Designing a minibinder for an anti-anti-sigma factor

The target is an anti-anti-sigma factor from an unclassified Streptomyces.

Target sequence: MTTMPPSPFSLSVETRGTAVAVHVEGDLDYLTSRELLDTVTVALTRRHAARHPVAGIRLDFSRLRSVDSSGLSALLRIRRLADEAGLALHLDERPAVLERLLDMTGTLELLTSPPGNVSLPEETTGPGR

Starting binder: SREVYRLLYNLYQDFKDELEDDVDELESMFEDTYKEDDEEEFDRKVEAVRKKMQSALRKRLAA

Here is the predicted structure of the unmutated complex.
Amino acid sequence: MTTMPPSPFSLSVETRGTAVAVHVEGDLDYLTSRELLDTVTVALTRRHAARHPVAGIRLDFSRLRSVDSSGLSALLRIRRLADEAGLALHLDERPAVLERLLDMTGTLELLTSPPGNVSLPEETTGPGR
Amino acid sequence: SREVYRLLYNLYQDFKDELEDDVDELESMFEDTYKEDDEEEFDRKVEAVRKKMQSALRKRLAA
Repeated sequence: MTTMPPSPFSLSVETRGTAVAVHVEGDLDYLTSRELLDTVTVALTRRHAARHPVAGIRLDFSRLRSVDSSGLSALLRIRRLADEAGLALHLDERPAVLERLLDMTGTLELLTSPPGNVSLPEETTGPGR
Repeated sequence: SREVYRLLYNLYQDFKDELEDDVDELESMFEDTYKEDDEEEFDRKVEAVRKKMQSALRKRLAA
């Protein structure tokens, strides 16, 4: 098993069918947010160039230790990339520190809304109650 | 609310170049909020900044 030297930040990218999954470990802040944005951008560019179908971007925060406004800025830019490419964006395994940041800044809906190309989201609650 | 102010200000600084039309208003709102000593009024002003930021970001990201 790979045991990298202790690092405050680590990213791993994997492909799961038509999803690009990025696992975020450590502190997502001013020093590291550009790396996250670049990693997502490169992954999408490579799959487009290889003509591999991509339906979504999945960010996994199960090992996220902390996040600040710089990290949030990177997430918002990833949201824009996903919209421009017609991709779904999922923020998986959000720890309390991330959920609190999204709630306090009012950005949760901006980051979790379905792409504008799909049907209206509010009418999908099944039997109505 | 001082934590919310700091978060919003830092977010604003990161997006400032992309918020062109809204920059003058947001800058004024942040300055006015910073000077406020009354905690209840401070909280109200922070909420106004938050709403303005949401609107400005929505225009740049989802439009």

Every structure and binding outcome here is predicted by computer rather than measured.

Problem: The binder's L8 rests against target T105, and its L57 against target L110. What happens with L to Y at position 8 and L to I at position 57?

Solution: By the model, this mutant is far less likely to bind than the start, which is kept. Y8 adds a hydrogen bond to the target's T105 backbone, and I57 shifts to target L76. The leucines may simply fit better, though either edit could be responsible.

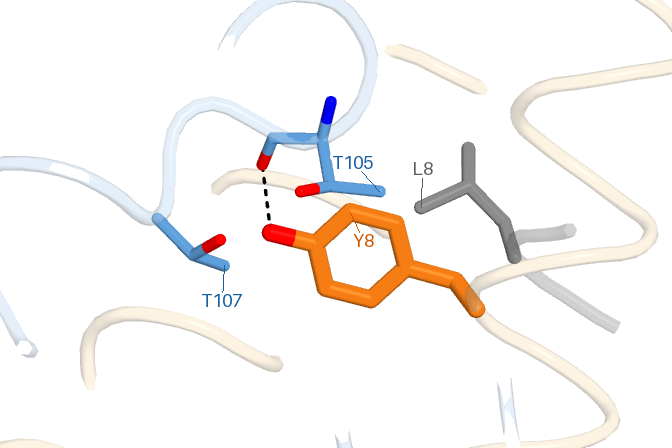
L to Y at position 8 near target T105 and T107, with the old side chain gray, the new one orange and target residues blue. The close-ups each come from a single predicted structure, whose polar contacts are dashed; the text goes by what most predictions agree on, which may be fewer bonds.

Problem: Binder L11 nestles among target L72, S73 and L76, D14 hydrogen-bonds to target S73 and R77, and L61 touches target R80. How do L to F at position 11, D to T at position 14 and L to Y at position 61 fare?

Solution: The model finds binding less likely. Y61 reaches further across the target and T14 keeps the hydrogen bonds, but F11 trades target S73 for T107, and binder E3 and R58 lose contacts. The larger rings may unsettle the surrounding fit.

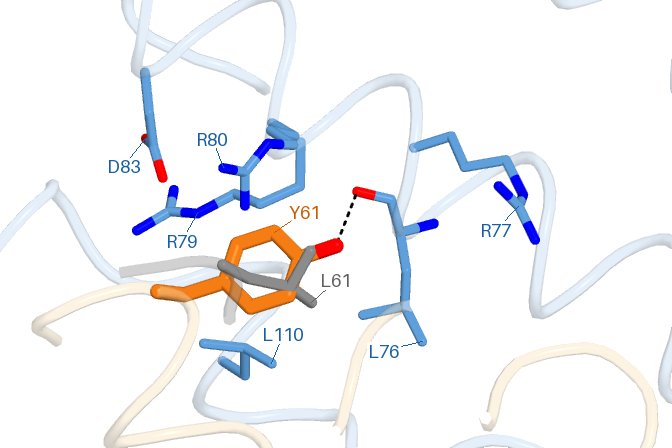
L to Y at position 61, beside target L76, R79, R80 and L110.

Problem: Binder R50 lies against target T105 and G106, and L61 against target R80. What about R to E at position 50 with L to F at position 61?

Solution: This mutant is less likely to bind, by the model. E50 keeps the same neighbors, and F61 adds target L76 and R79. The reversed charge or the added bulk may outweigh the extra contact.

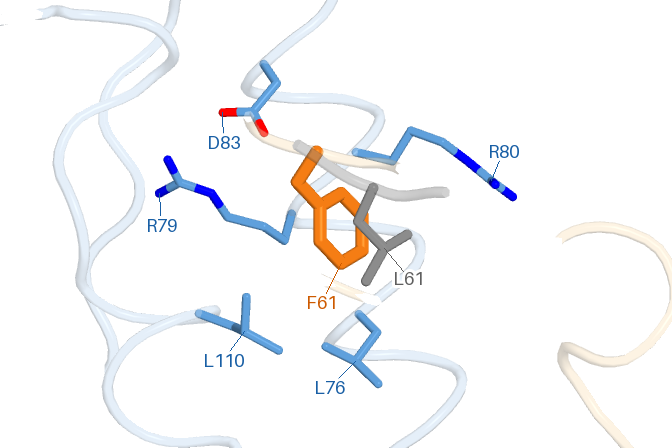
L to F at position 61, with target L76, R79 and R80.

Problem: Binder E18 forms salt bridges with target R77 and R80, while E41 has no lasting contact. What follows from E to D at positions 18 and 41?

Solution: Predicted binding is about as likely as before, so the start remains the best design so far. D18 keeps both bridges, suggesting that a shorter acid suffices, and D41 stays clear of the target.

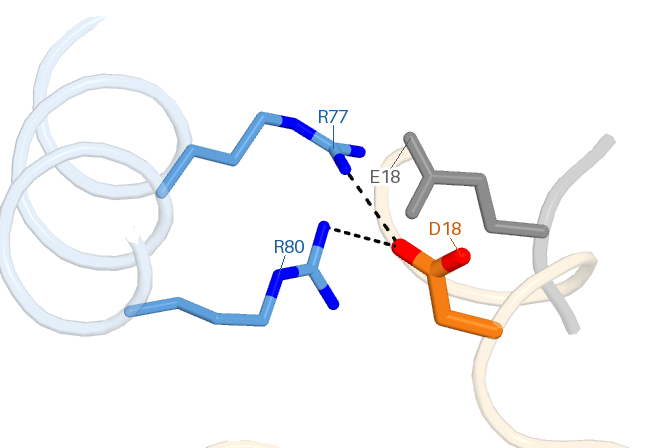
E to D at position 18, facing target R77 and R80.

Problem: Binder L11 and F15 together cover target L72, S73, L76 and R77. What do L to Q at position 11 and F to E at position 15 do?

Solution: They make binding less likely, by the model. Q11 touches only target L72, and E15 just hydrogen-bonds to target S73. Neither covers target L76, so lost hydrophobic packing is a plausible cause.

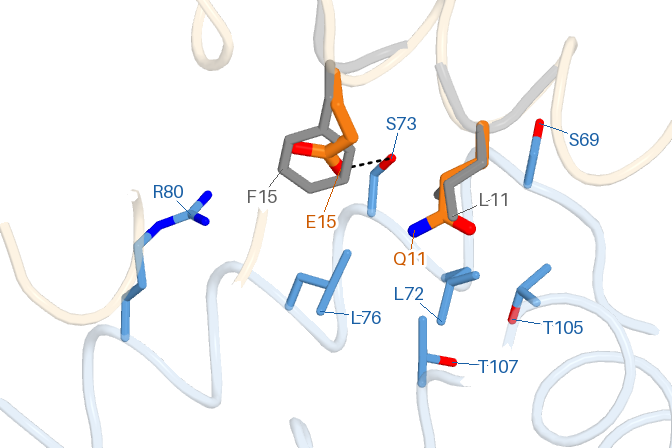
L to Q at position 11 and F to E at position 15 near target L72, S73 and L76, with the old binder overlaid on the new pose.

Problem: Binder E18 pairs with target R77 and R80, and L57 meets target L110. How about E to Y at position 18 and L to E at position 57?

Solution: The model rates this mutant far less likely to bind. Y18 leans on target R80 without either salt bridge, and E57 stays against target L110. Removing an acid from the arginines and placing one beside a leucine may both be costly.

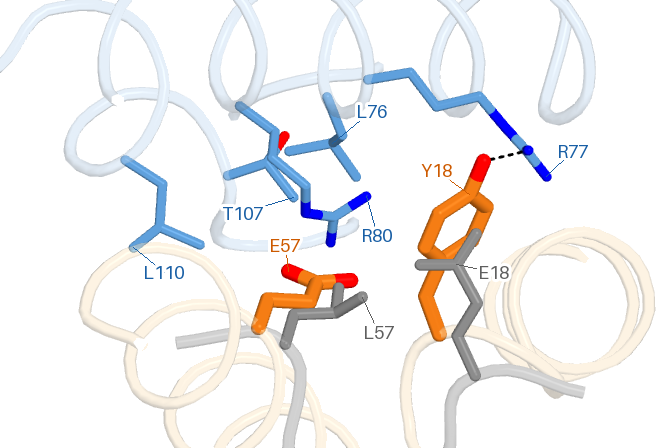
E to Y at position 18 and L to E at position 57, with target R77, R80 and L110.

Problem: Binder L11 contacts target L72, S73 and L76, and R50 contacts target T105 and G106. What if L to F at position 11 joins R to E at position 50?

Solution: Binding becomes far less likely, by the model. The binder cannot be placed reliably, so no contacts explain the drop.

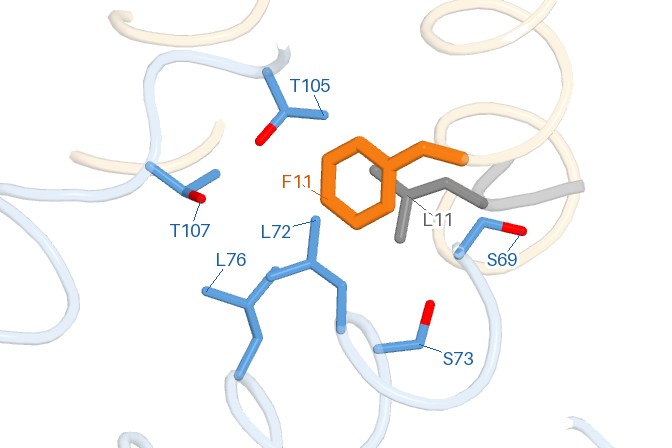
L to F at position 11, near target L72, S73 and L76.

Problem: With binder R50 on target T105 and G106, and L61 on target R80, what comes of R to N at position 50 and L to W at position 61?

Solution: By the model, the mutant is less likely to bind. W61 spreads over target L76, R79, R80 and L110, while N50 loses target G106. A ring at 61 again adds contacts in a poorer design, although the companion edit could be to blame each time.

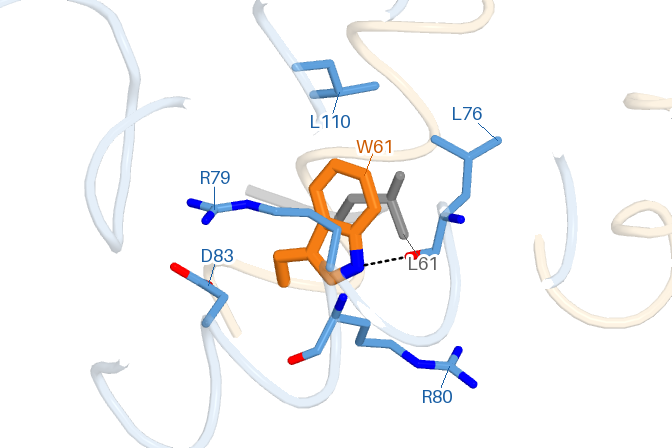
L to W at position 61, among target L76, R79, R80 and L110.

Problem: Binder L11 sits on target L72, S73 and L76, R50 meets target T105 and G106, and R60 grazes target R80. What about L to Q at position 11, R to S at position 50 and R to E at position 60?

Solution: The model makes this mutant far less likely to bind and finds no dependable arrangement. Losing hydrophobic L11 may contribute, but there are no contacts to confirm it.

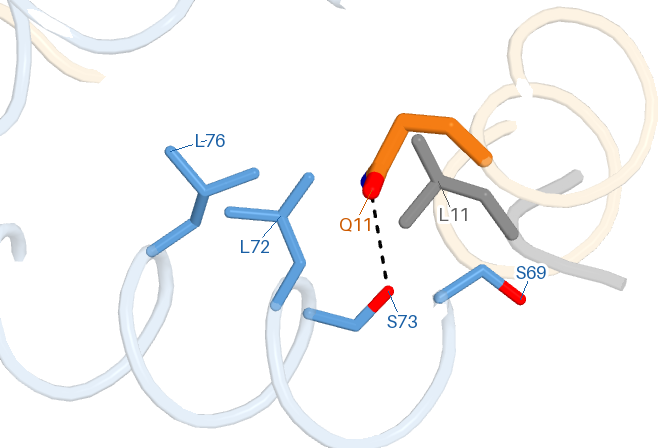
L to Q at position 11, beside target S69, L72, S73 and L76.

Problem: Binder L11 and F15 share target S73 and L76, and R58 lies along target L110. How do L to Q at position 11, F to S at position 15 and R to I at position 58 fare?

Solution: Predicted binding is far less likely, and the binder's placement is uncertain. As before, polar residues at 11 and 15 probably cover the target's leucines poorly.

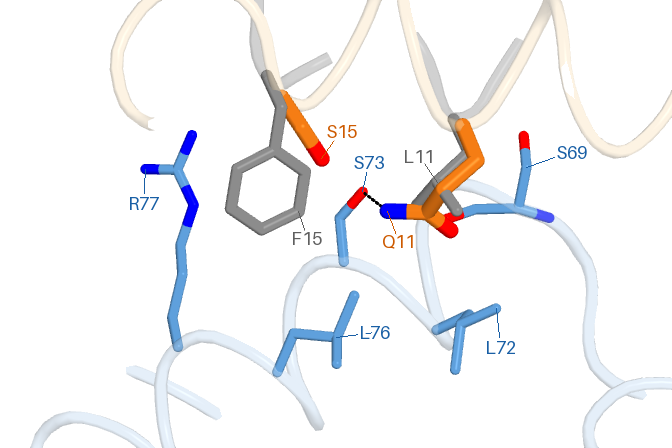
L to Q at position 11 and F to S at position 15, with target L72, S73, L76 and R77.

Problem: Binder L7 touches target L101 and M104, and L11 touches target L72, S73 and L76. What happens with L to Y at position 7 and L to W at position 11?

Solution: The result is far less likely to bind, by the model. Y7 loses target L101, and W11 exchanges target S73 for T105 and T107. New contacts appear elsewhere, perhaps because the bulky rings push the binder into a different, poorer fit.

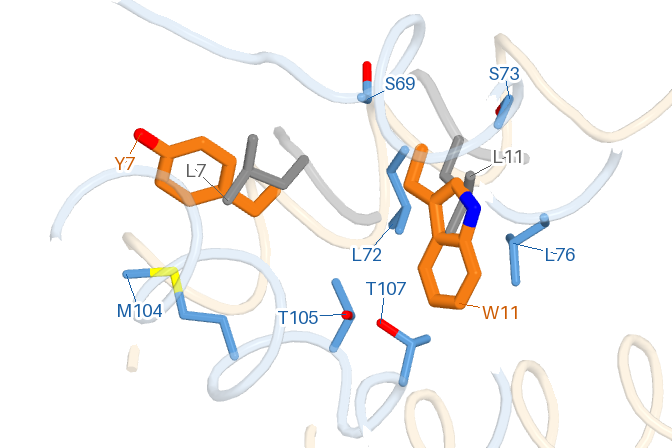
L to Y at position 7 and L to W at position 11, near target L72, L76, M104 and T105.

Problem: Binder V4 rests on target M104, Y9 makes no consistent contact, and N10 brushes target S69. What follows from V to T at position 4, Y to K at position 9 and N to G at position 10?

Solution: The model finds this mutant more likely to bind, and it becomes the best design so far. The edited positions contact the target as before, while binder R50 gains a hydrogen bond to the target's D103 backbone. That bond also arose, without benefit, in the D18 mutant, so the contacts leave the gain unexplained.

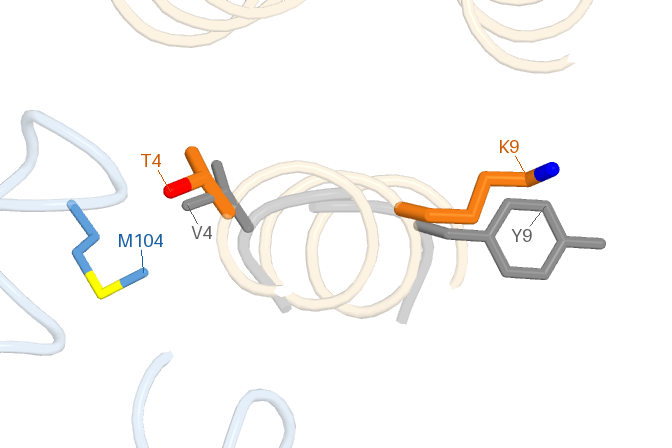
V to T at position 4 and Y to K at position 9, with target M104.

Problem: In this design, L11 still meets target L72, S73 and L76, and E18 bridges to target R77 and R80. What do L to N at position 11 and E to H at position 18 do?

Solution: They leave it far less likely to bind, by the model, with no trustworthy pose. Giving up both hydrophobic packing and charge pairing is a possible reason.

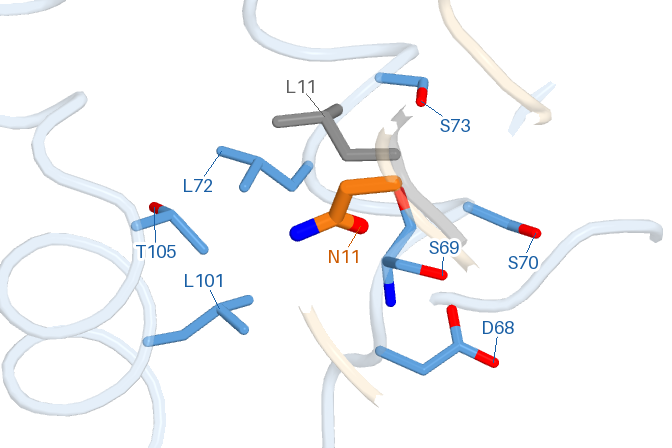
L to N at position 11 near target S69, L72 and S73, with the mutant overlaid on the earlier design's pose.

Problem: Binder D24, in the second helix, has no regular target partner, and R60 only skims target R80. How about D to P at position 24 and R to W at position 60?

Solution: By the model, binding is far more likely, and both edits join the best design so far. W60 lies against target L76, R77 and R80, with a backbone hydrogen bond to R80, while binder E18 loses its bridge to that arginine. A broad ring suits leucine and the long arginine side chains, which may explain the gain. P24 stays off the interface, but a contribution from it cannot be excluded.

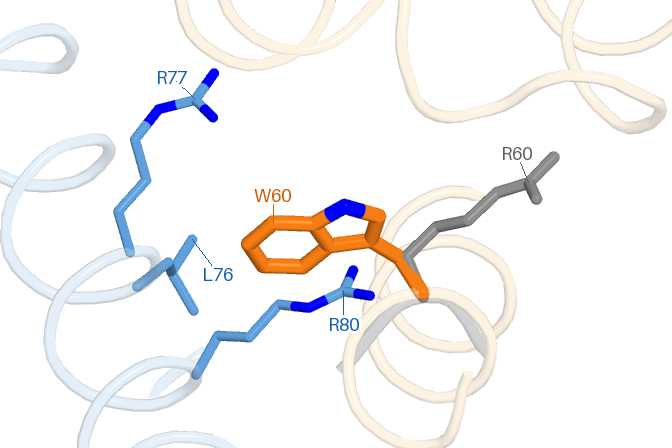
R to W at position 60, beside target L76, R77 and R80.

Problem: Binder L8 contacts target T105, and L11 contacts target L72, S73 and L76. What comes of L to F at positions 8 and 11?

Solution: The model judges the mutant far less likely to bind. F8 keeps target T105, but F11 and binder D14 both move from target S73 to S69. The rings may be too bulky for the first helix to sit as before.

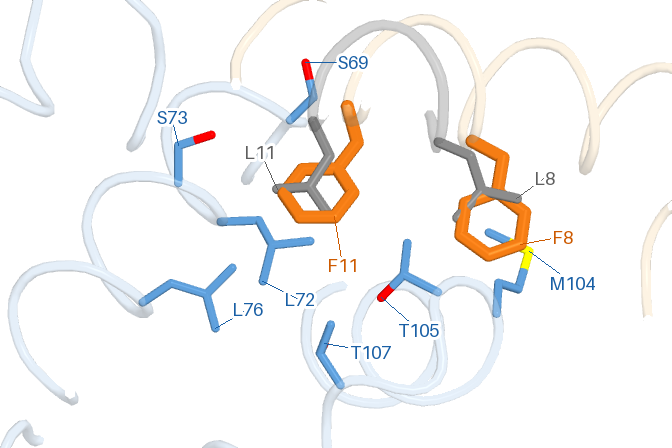
L to F at positions 8 and 11, with target S69, L72, S73, L76 and T105.

Problem: Binder G10 grazes target S69, Q54 hydrogen-bonds to the target's G106 backbone, and W60 covers target L76, R77 and R80. What happens with G to N at position 10, Q to R at position 54 and W to F at position 60?

Solution: This mutant is about equally likely to bind, by the model, and is not carried forward. N10 still grazes target S69, R54 keeps the hydrogen bond and reaches target L110, and F60 retains only target R80. A smaller ring may suffice, or the other edits may compensate.

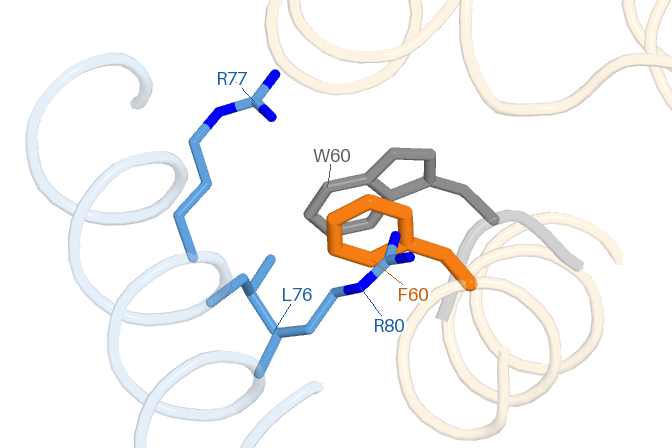
W to F at position 60, near target L76, R77 and R80.

The best design overall carries T4, K9, G10, P24 and W60. By the model, it is far more likely to bind than the start, and its interface is confidently predicted.

Final binder: SRETYRLLKGLYQDFKDELEDDVPELESMFEDTYKEDDEEEFDRKVEAVRKKMQSALRKWLAA

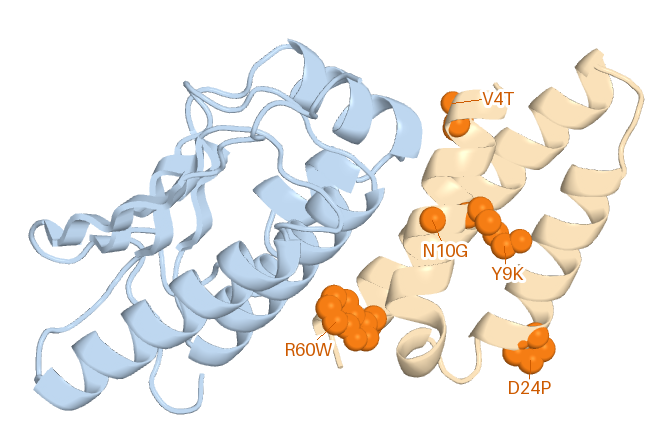
The whole final complex, with the target pale blue, the binder pale orange and side chains that differ from the start as orange spheres.

On the binder's first helix, the predictions favor leucines at 7 and 8 against target L101, M104 and T105, and L11 and F15 over the patch around target L76. Beside these, D14 hydrogen-bonds to target S73, and an acid at 18 pairs with target R77. On the third helix, they favor hydrogen-bond donors at 50 and 54 for the target backbone from D103 to G106, leucines at 57 and 61 near target L110, and an aromatic ring at 60 against target R80.

The predictions argue most consistently against replacing binder L11, since every mutant with a polar or aromatic residue there fares worse. They also discourage polar residues at 15, rings at 7, 8 and 61, an acid at 57, and losing R50 or the acid at 18. Each of these warnings comes from combined edits, so the cost of any single one remains an inference.